Q: The target is an ASCH domain-containing protein from Streptosporangiaceae.

Target sequence: MRMLTVRQPWAALIVAGIKDVENRPWTTRYRGGLLIHAGRKTDAEGFELMEQLGVALEGPLLHGVILGSVNLTDIRRDSPSPWARLGENHWLLADAQPAVRPMTAIGALGLRPAPAGWEQAFAA

Starting minibinder: MKYNVYVKLRENDDGGEFYSIYLWAENDNGTITHLKKVDVPAKDFSLDILKDIIDEYIREVEQ

Backbone model:
Amino acid sequence: MRMLTVRQPWAALIVAGIKDVENRPWTTRYRGGLLIHAGRKTDAEGFELMEQLGVALEGPLLHGVILGSVNLTDIRRDSPSPWARLGENHWLLADAQPAVRPMTAIGALGLRPAPAGWEQAFAA
Amino acid sequence: MKYNVYVKLRENDDGGEFYSIYLWAENDNGTITHLKKVDVPAKDFSLDILKDIIDEYIREVEQ
Repeated sequence: MRMLTVRQPWAALIVAGIKDVENRPWTTRYRGGLLIHAGRKTDAEGFELMEQLGVALEGPLLHGVILGSVNLTDIRRDSPSPWARLGENHWLLADAQPAVRPMTAIGALGLRPAPAGWEQAFAA
Repeated sequence: MKYNVYVKLRENDDGGEFYSIYLWAENDNGTITHLKKVDVPAKDFSLDILKDIIDEYIREVEQ
């Protein structure tokens, strides 16, 4: 299990299962479970693209927490997803699971090991 | 409470220009709430209109 920090509203869109591609200028050989950590920064372009695509999110957008998890299935540069940016690496995401209990975590650049106790965010 | 505004010039399907104004509130822990969008035709846009939109938004959030 690894963790990726993502700006809002992109993080919430991913965990809701609405956004199936994460764009990064870098790549990894890692495939598998990926915790989605909502960073402190907001990307206003996310609200623009939500409006263009006719999608909405419910409730407040949290910061500084593990919001949920996905499965990183592949990384390509040719995804047809409306969420894919031309010229970036398209991280293909599936099996979105919202955390039952969003967990405070410190954000950082890059792909990191999951923090100790991360499983508690998904425990019933 | 922090209030945020994002303004972007856009075109509609018939080539008319308008400003999309996105507003949201951010509490002390960074949680984003009260997302609102207002569109204003570019010919009608001014800093006075923007100020009125922001003031109304703040009143709505603070009720």

A: All structures and outcomes here are model predictions, untested by experiment.

Q: The starting design, our first template, has no reliable pose on the target, so binder Leu35 in strand 3 has no assignable contacts. Is Leu35His predicted to bind better, worse or the same?

A: Worse. This variant cannot be placed reliably either, so contacts offer no explanation.

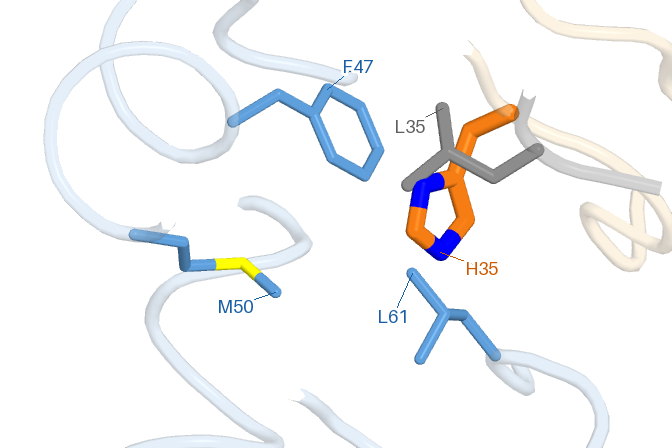
Leu35His, with the old side chain gray, the new one orange, and target Phe47, Met50 and Leu61 blue. Only one of the repeated predictions is pictured each time, with dashes for its possible hydrogen bonds; the text follows the consensus of the predictions, so the two can differ.

Q: Binder Phe18, in strand 2, also has no known partners. Does Phe18Val raise predicted binding?

A: It doesn't; it lowers it. The pose remains uncertain, as does the cause.

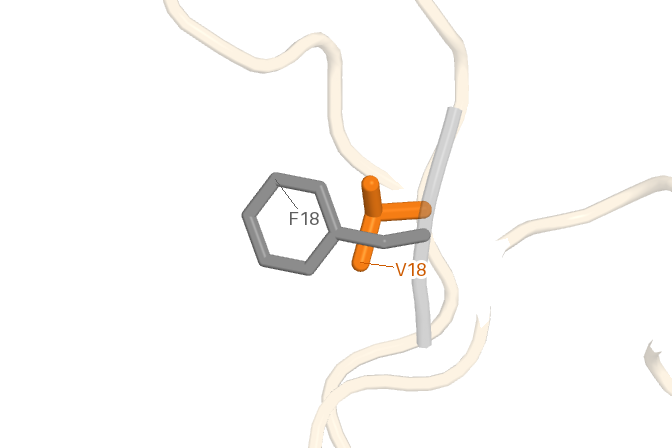
Phe18Val, with no target residue near enough to draw.

Q: Do Glu26Ser in strand 2 and Leu35Tyr, Lys37Pro and Asp39Thr in strand 3, all at positions without defined contacts, together weaken or strengthen the modelled grip?

A: They strengthen it, and this variant becomes the template. A credible pose appears, with binder Tyr35 resting against target Phe47 and Met50 and hydrogen-bonding to the backbone of target Leu57. Binder Pro37 and Thr39 graze target Glu51, while binder Ser26 makes no lasting contact. The tyrosine looks important, but this variant cannot apportion credit.

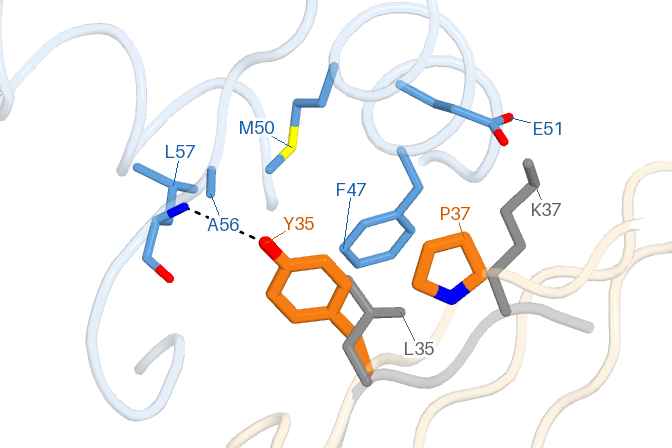
Leu35Tyr and Lys37Pro beside target Phe47, Met50, Glu51, Ala56 and Leu57.

Q: Binder Lys8 in strand 1 forms a salt bridge with target Glu48, and the backbone of binder loop residue Asn29 hydrogen-bonds to target His63. In strand 3, binder Thr31 meets target Leu62, and binder Ile32 meets target Thr42 and Leu61. Claim: combining Lys8Gly, Asn29Leu, Thr31Ile and Ile32Leu improves predicted binding. Agree or disagree?

A: Disagree; it is predicted to bind far worse, and the pose becomes unreliable. Losing the salt bridge may contribute, but the changes cannot be separated here.

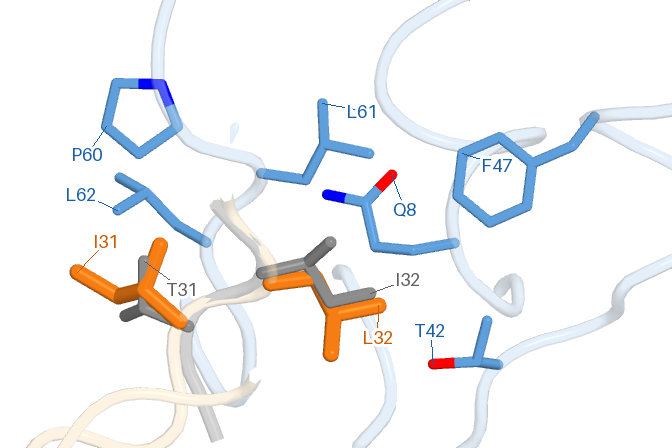
Ile32Leu and Thr31Ile laid onto the template's pose, with target Gln8, Thr42, Phe47, Pro60, Leu61 and Leu62.

Q: Binder Gly30, in strand 3, brushes target Leu61 and His63. Is Gly30Ser predicted to be better, worse or the same?

A: Worse, with no dependable pose. Serine may fit this spot poorly, though the contacts don't show why.

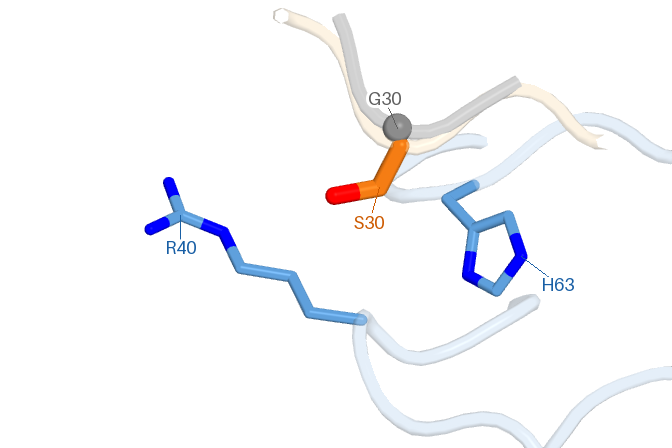
Gly30Ser near target Arg40 and His63.

Q: Binder Tyr35 contacts target Phe47, Met50 and the Leu57 backbone. Say whether Tyr35Ala raises computed binding.

A: It doesn't; it lowers it sharply, leaving no clear pose. Alanine has neither the ring for packing nor the hydroxyl for hydrogen bonding, which probably explains the loss.

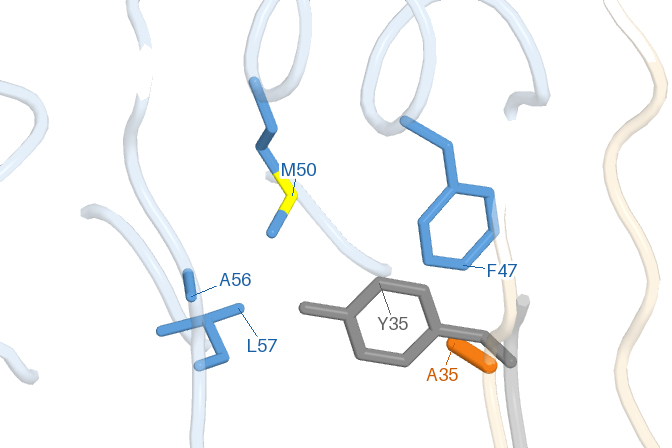
Tyr35Ala with target Phe47, Met50, Ala56 and Leu57.

Q: Binder Ile32 lies against target Thr42 and Leu61, sharing a backbone-to-backbone hydrogen bond with the latter. Does Ile32Leu alone weaken or strengthen the predicted grip?

A: It weakens it greatly, and the binder's placement becomes uncertain. Leucine is equally large but branches farther from the backbone, so isoleucine's shape and preference for strands probably matter.

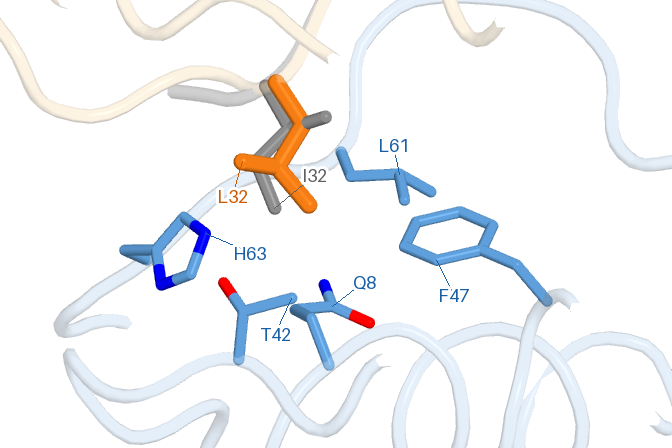
Ile32Leu among target Gln8, Thr42, Phe47, Leu61 and His63.

Q: Binder Thr33, in strand 3, just reaches target Pro60. Claim: Thr33Val is a better predicted binder than the template. Agree or disagree?

A: Agree, and it becomes the template. Val33 has no persistent target contact, and binder Asn29 loses its hydrogen bond to target His63, so these contacts don't explain the gain. Valine may stabilize the strand.

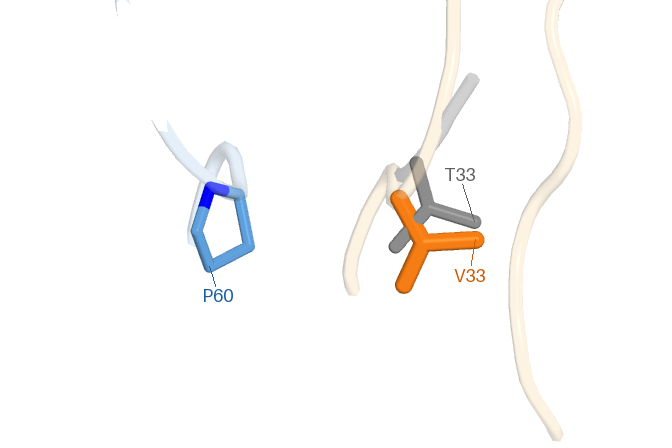
Thr33Val beside target Pro60.

Q: Binder Ser20, in strand 2, lightly touches target Glu51. Is Ser20Asn expected to bind better, worse or the same?

A: Far worse, without a trustworthy pose. The larger side chain might crowd the interface, but so light a contact hardly explains the drop.

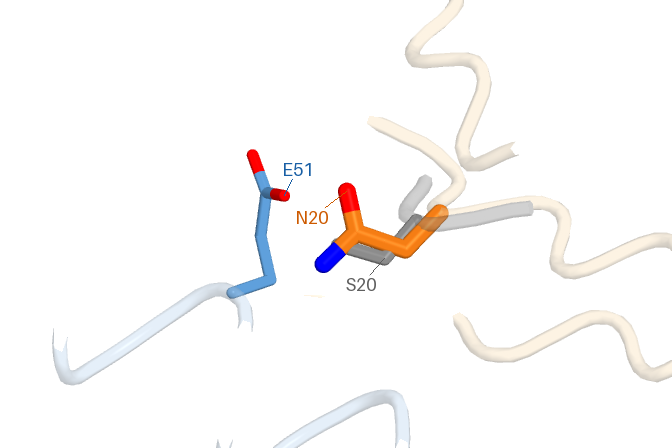
Ser20Asn beside target Glu51.

Q: In strand 1, binder Lys8 and Arg10 form salt bridges with target Glu48 and Glu51, respectively. Binder Ile32 now meets target Thr42, Phe47 and Leu61, and binder Tyr35 meets target Phe47, Met50 and Leu57. Do Lys8Tyr, Arg10Phe, Ile32Val and Tyr35Leu together raise predicted binding?

A: They don't; they lower it steeply, and no convincing pose remains. Both positive charges vanish while the hydrophobic contacts are reshaped, and either could be responsible.

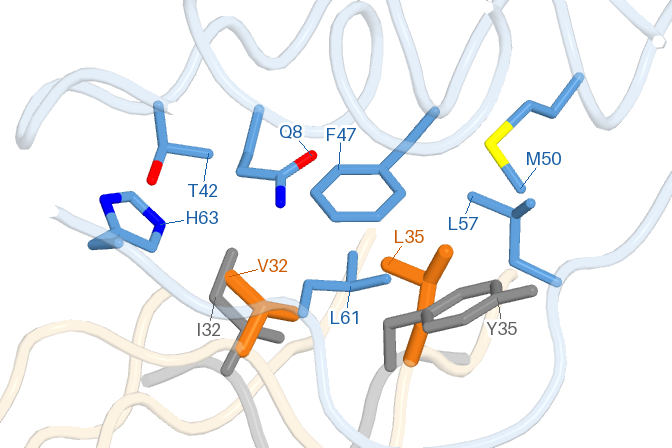
Ile32Val and Tyr35Leu laid onto the template's pose, with target residues including Thr42, Phe47, Met50, Leu57 and Leu61.

Q: Binder Tyr35 leans on target Phe47 and Met50 and hydrogen-bonds to target Leu57. Does Tyr35Phe weaken or strengthen the modelled grip?

A: It weakens it severely, leaving the pose unresolved. Phenylalanine lacks only the hydroxyl, suggesting that the hydrogen bond to the target's backbone is crucial.

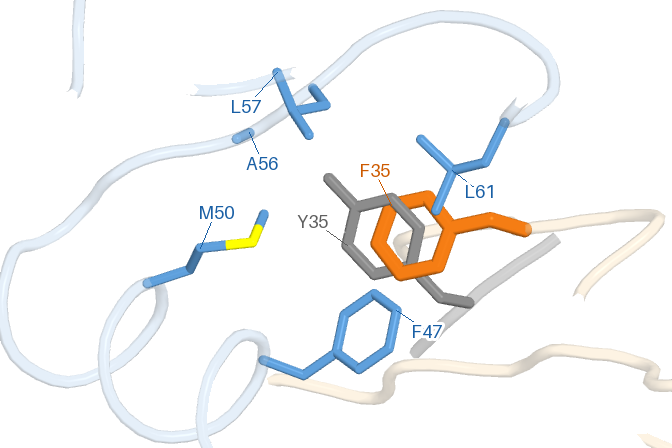
Tyr35Phe with target Phe47, Met50, Ala56, Leu57 and Leu61.

Q: Binder Arg10 pairs with target Glu51 and touches target Gln52. Claim: Arg10Glu improves predicted binding. Agree or disagree?

A: Disagree; it is predicted to bind far worse, with no settled pose. A negative charge facing target Glu48 and Glu51 probably replaces attraction with repulsion.

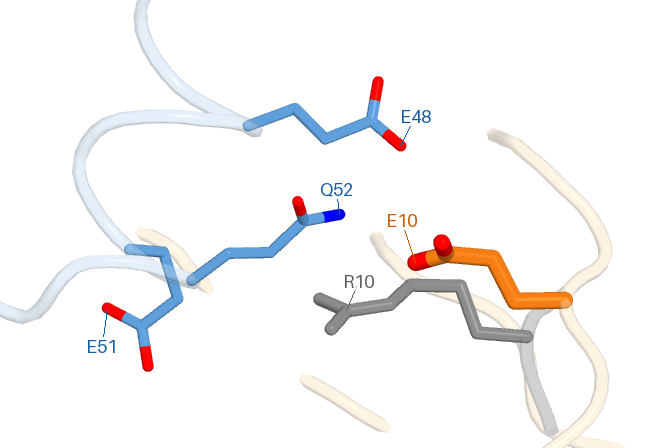
Arg10Glu near target Glu48, Glu51 and Gln52.

Q: Binder Tyr35 still engages target Phe47, Met50 and Leu57. Is Tyr35Leu alone predicted to be better, worse or the same?

A: Far worse, and the binder cannot be placed with confidence. Restoring the starting leucine suggests that tyrosine is central to the earlier combined gain.

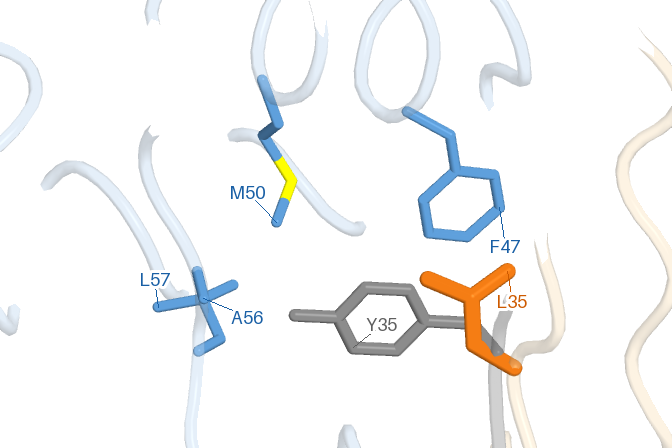
Tyr35Leu with target Phe47, Met50, Ala56 and Leu57.

Q: With binder Arg10 contacting target Glu51 and Gln52, say whether Arg10Lys raises computed binding.

A: It does, by a large margin, and this becomes the template. Binder Lys10 lies against target Glu48 and forms salt bridges with both Glu48 and Glu51. It keeps the positive charge, and its shorter side chain apparently fits the acidic pair better.

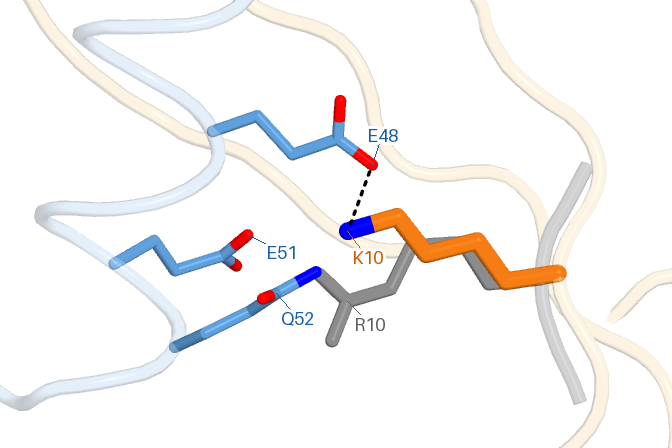
Arg10Lys near target Glu48, Glu51 and Gln52.

Q: In this template, binder Tyr35 keeps its contacts with target Phe47, Met50 and Leu57. Does Tyr35Leu weaken or strengthen the predicted grip here?

A: It weakens it greatly. A pose survives, but binder Leu35 reaches only target Phe47. Binder Ile32 and Pro37 also lose their packing against target Phe47 and Glu51, respectively, so tyrosine probably helps seat the whole strand.

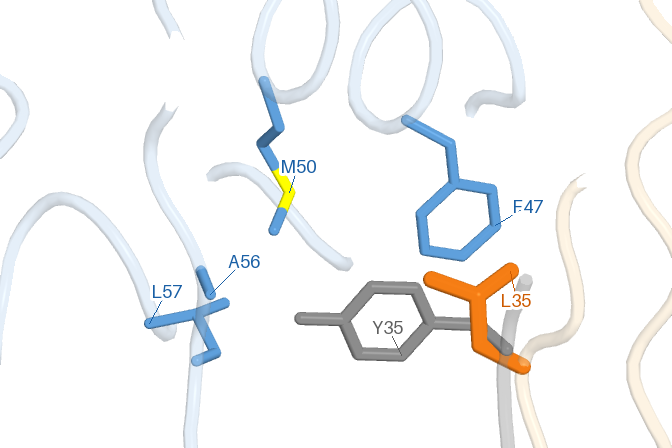
Tyr35Leu beside target Phe47, Met50, Ala56 and Leu57.

Q: Binder Glu56, in helix 1, makes no consistent target contact. Claim: Glu56Asp is a better predicted binder. Agree or disagree?

A: Disagree; it's about equal, so the template stays. Aspartate also finds no steady partner, and shortening a side chain outside the interface while keeping its charge probably matters little.

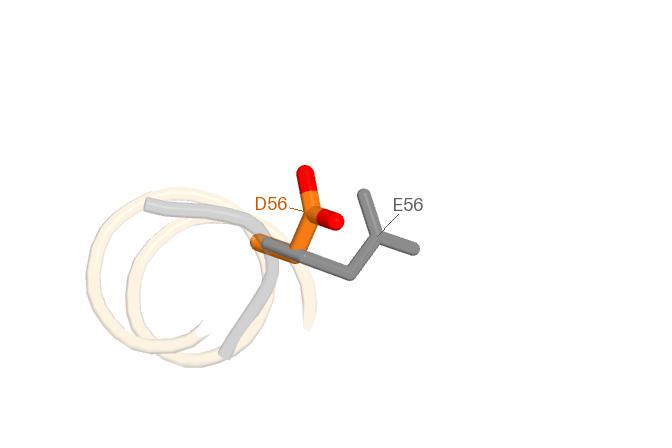
Glu56Asp, with no target residue near enough to draw.

Q: Binder Trp24, in strand 2, covers target Thr42, Ala44 and Phe47. Is Trp24Tyr predicted to bind better, worse or the same?

A: Worse. Tyrosine retains target Thr42 and Phe47 but loses Ala44, probably because its smaller ring spans less of the patch.

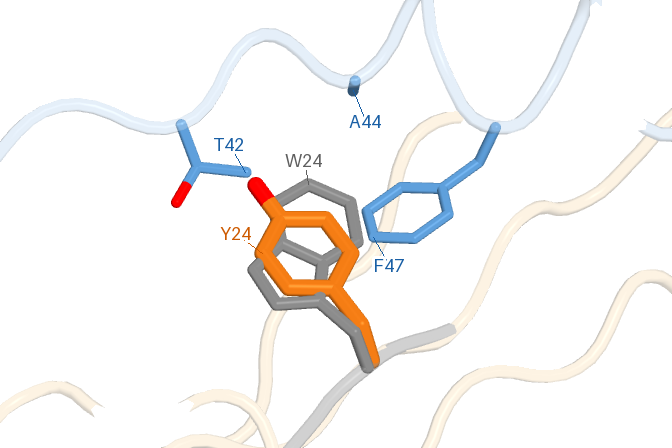
Trp24Tyr with target Thr42, Ala44 and Phe47.

Q: Binder Gly30 now hydrogen-bonds through its backbone to target His63. Does Gly30Asn raise predicted binding?

A: It does, and it becomes the template. Binder Asn30 keeps that bond, nestles against target His63 and adds a hydrogen bond to the backbone of target Arg40. Binder Ile32 also gains contact with target His63. Asparagine may reach where serine cannot, although Gly30Ser belongs to an earlier template.

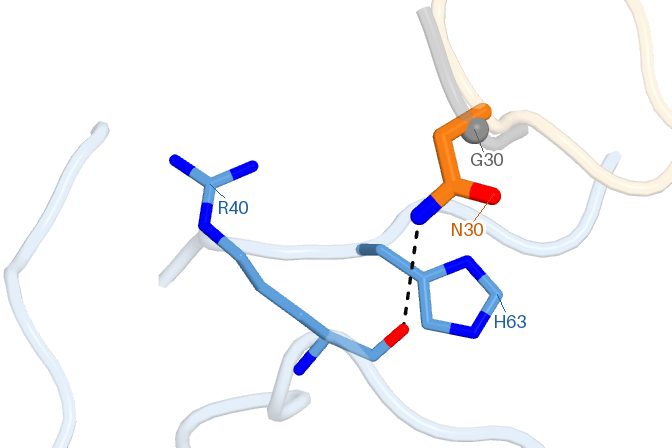
Gly30Asn near target Arg40 and His63.

Q: Which design is best overall?

A: The one carrying Arg10Lys, Glu26Ser, Gly30Asn, Thr33Val, Leu35Tyr, Lys37Pro and Asp39Thr. It is predicted to bind far better than the start, with a confidently modelled interface.

Its sequence: MKYNVYVKLKENDDGGEFYSIYLWASNDNNTIVHYKPVTVPAKDFSLDILKDIIDEYIREVEQ

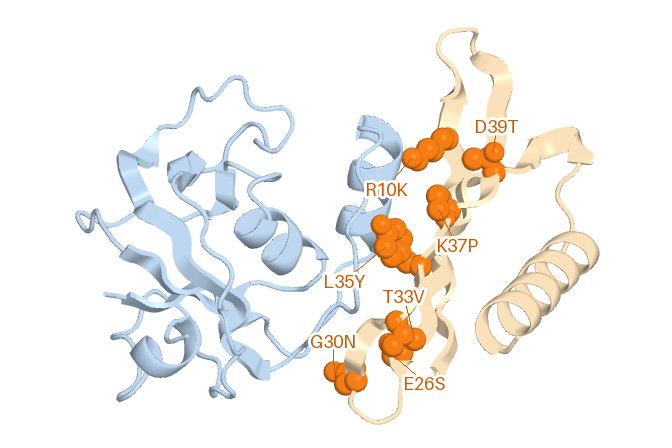
The final complex, with the target pale blue, the binder pale orange and side chains that differ from the start as orange spheres.

Q: What does this target want from a binder?

A: The predictions favor a sheet that gathers binder Trp24, Ile32 and Tyr35 around target Phe47. Position 24 prefers a broad ring, 32 isoleucine's branching alongside a backbone bond to target Leu61, and 35 a ring whose hydroxyl can reach the backbone of target Leu57.

They also favor positive charge facing target Glu48 and Glu51, supplied by binder Lys8 and Lys10, plus asparagine at binder position 30 and valine at 33. Binder Tyr6, Tyr22, Thr31 and Pro37 add packing, and Tyr22 hydrogen-bonds to target Glu51, though none is varied alone.

In the binder, they disfavor negative charge at 10, asparagine at 20, tyrosine at 24 and serine at 30. Even conservative changes such as Ile32Leu and Tyr35Phe carry a large predicted cost.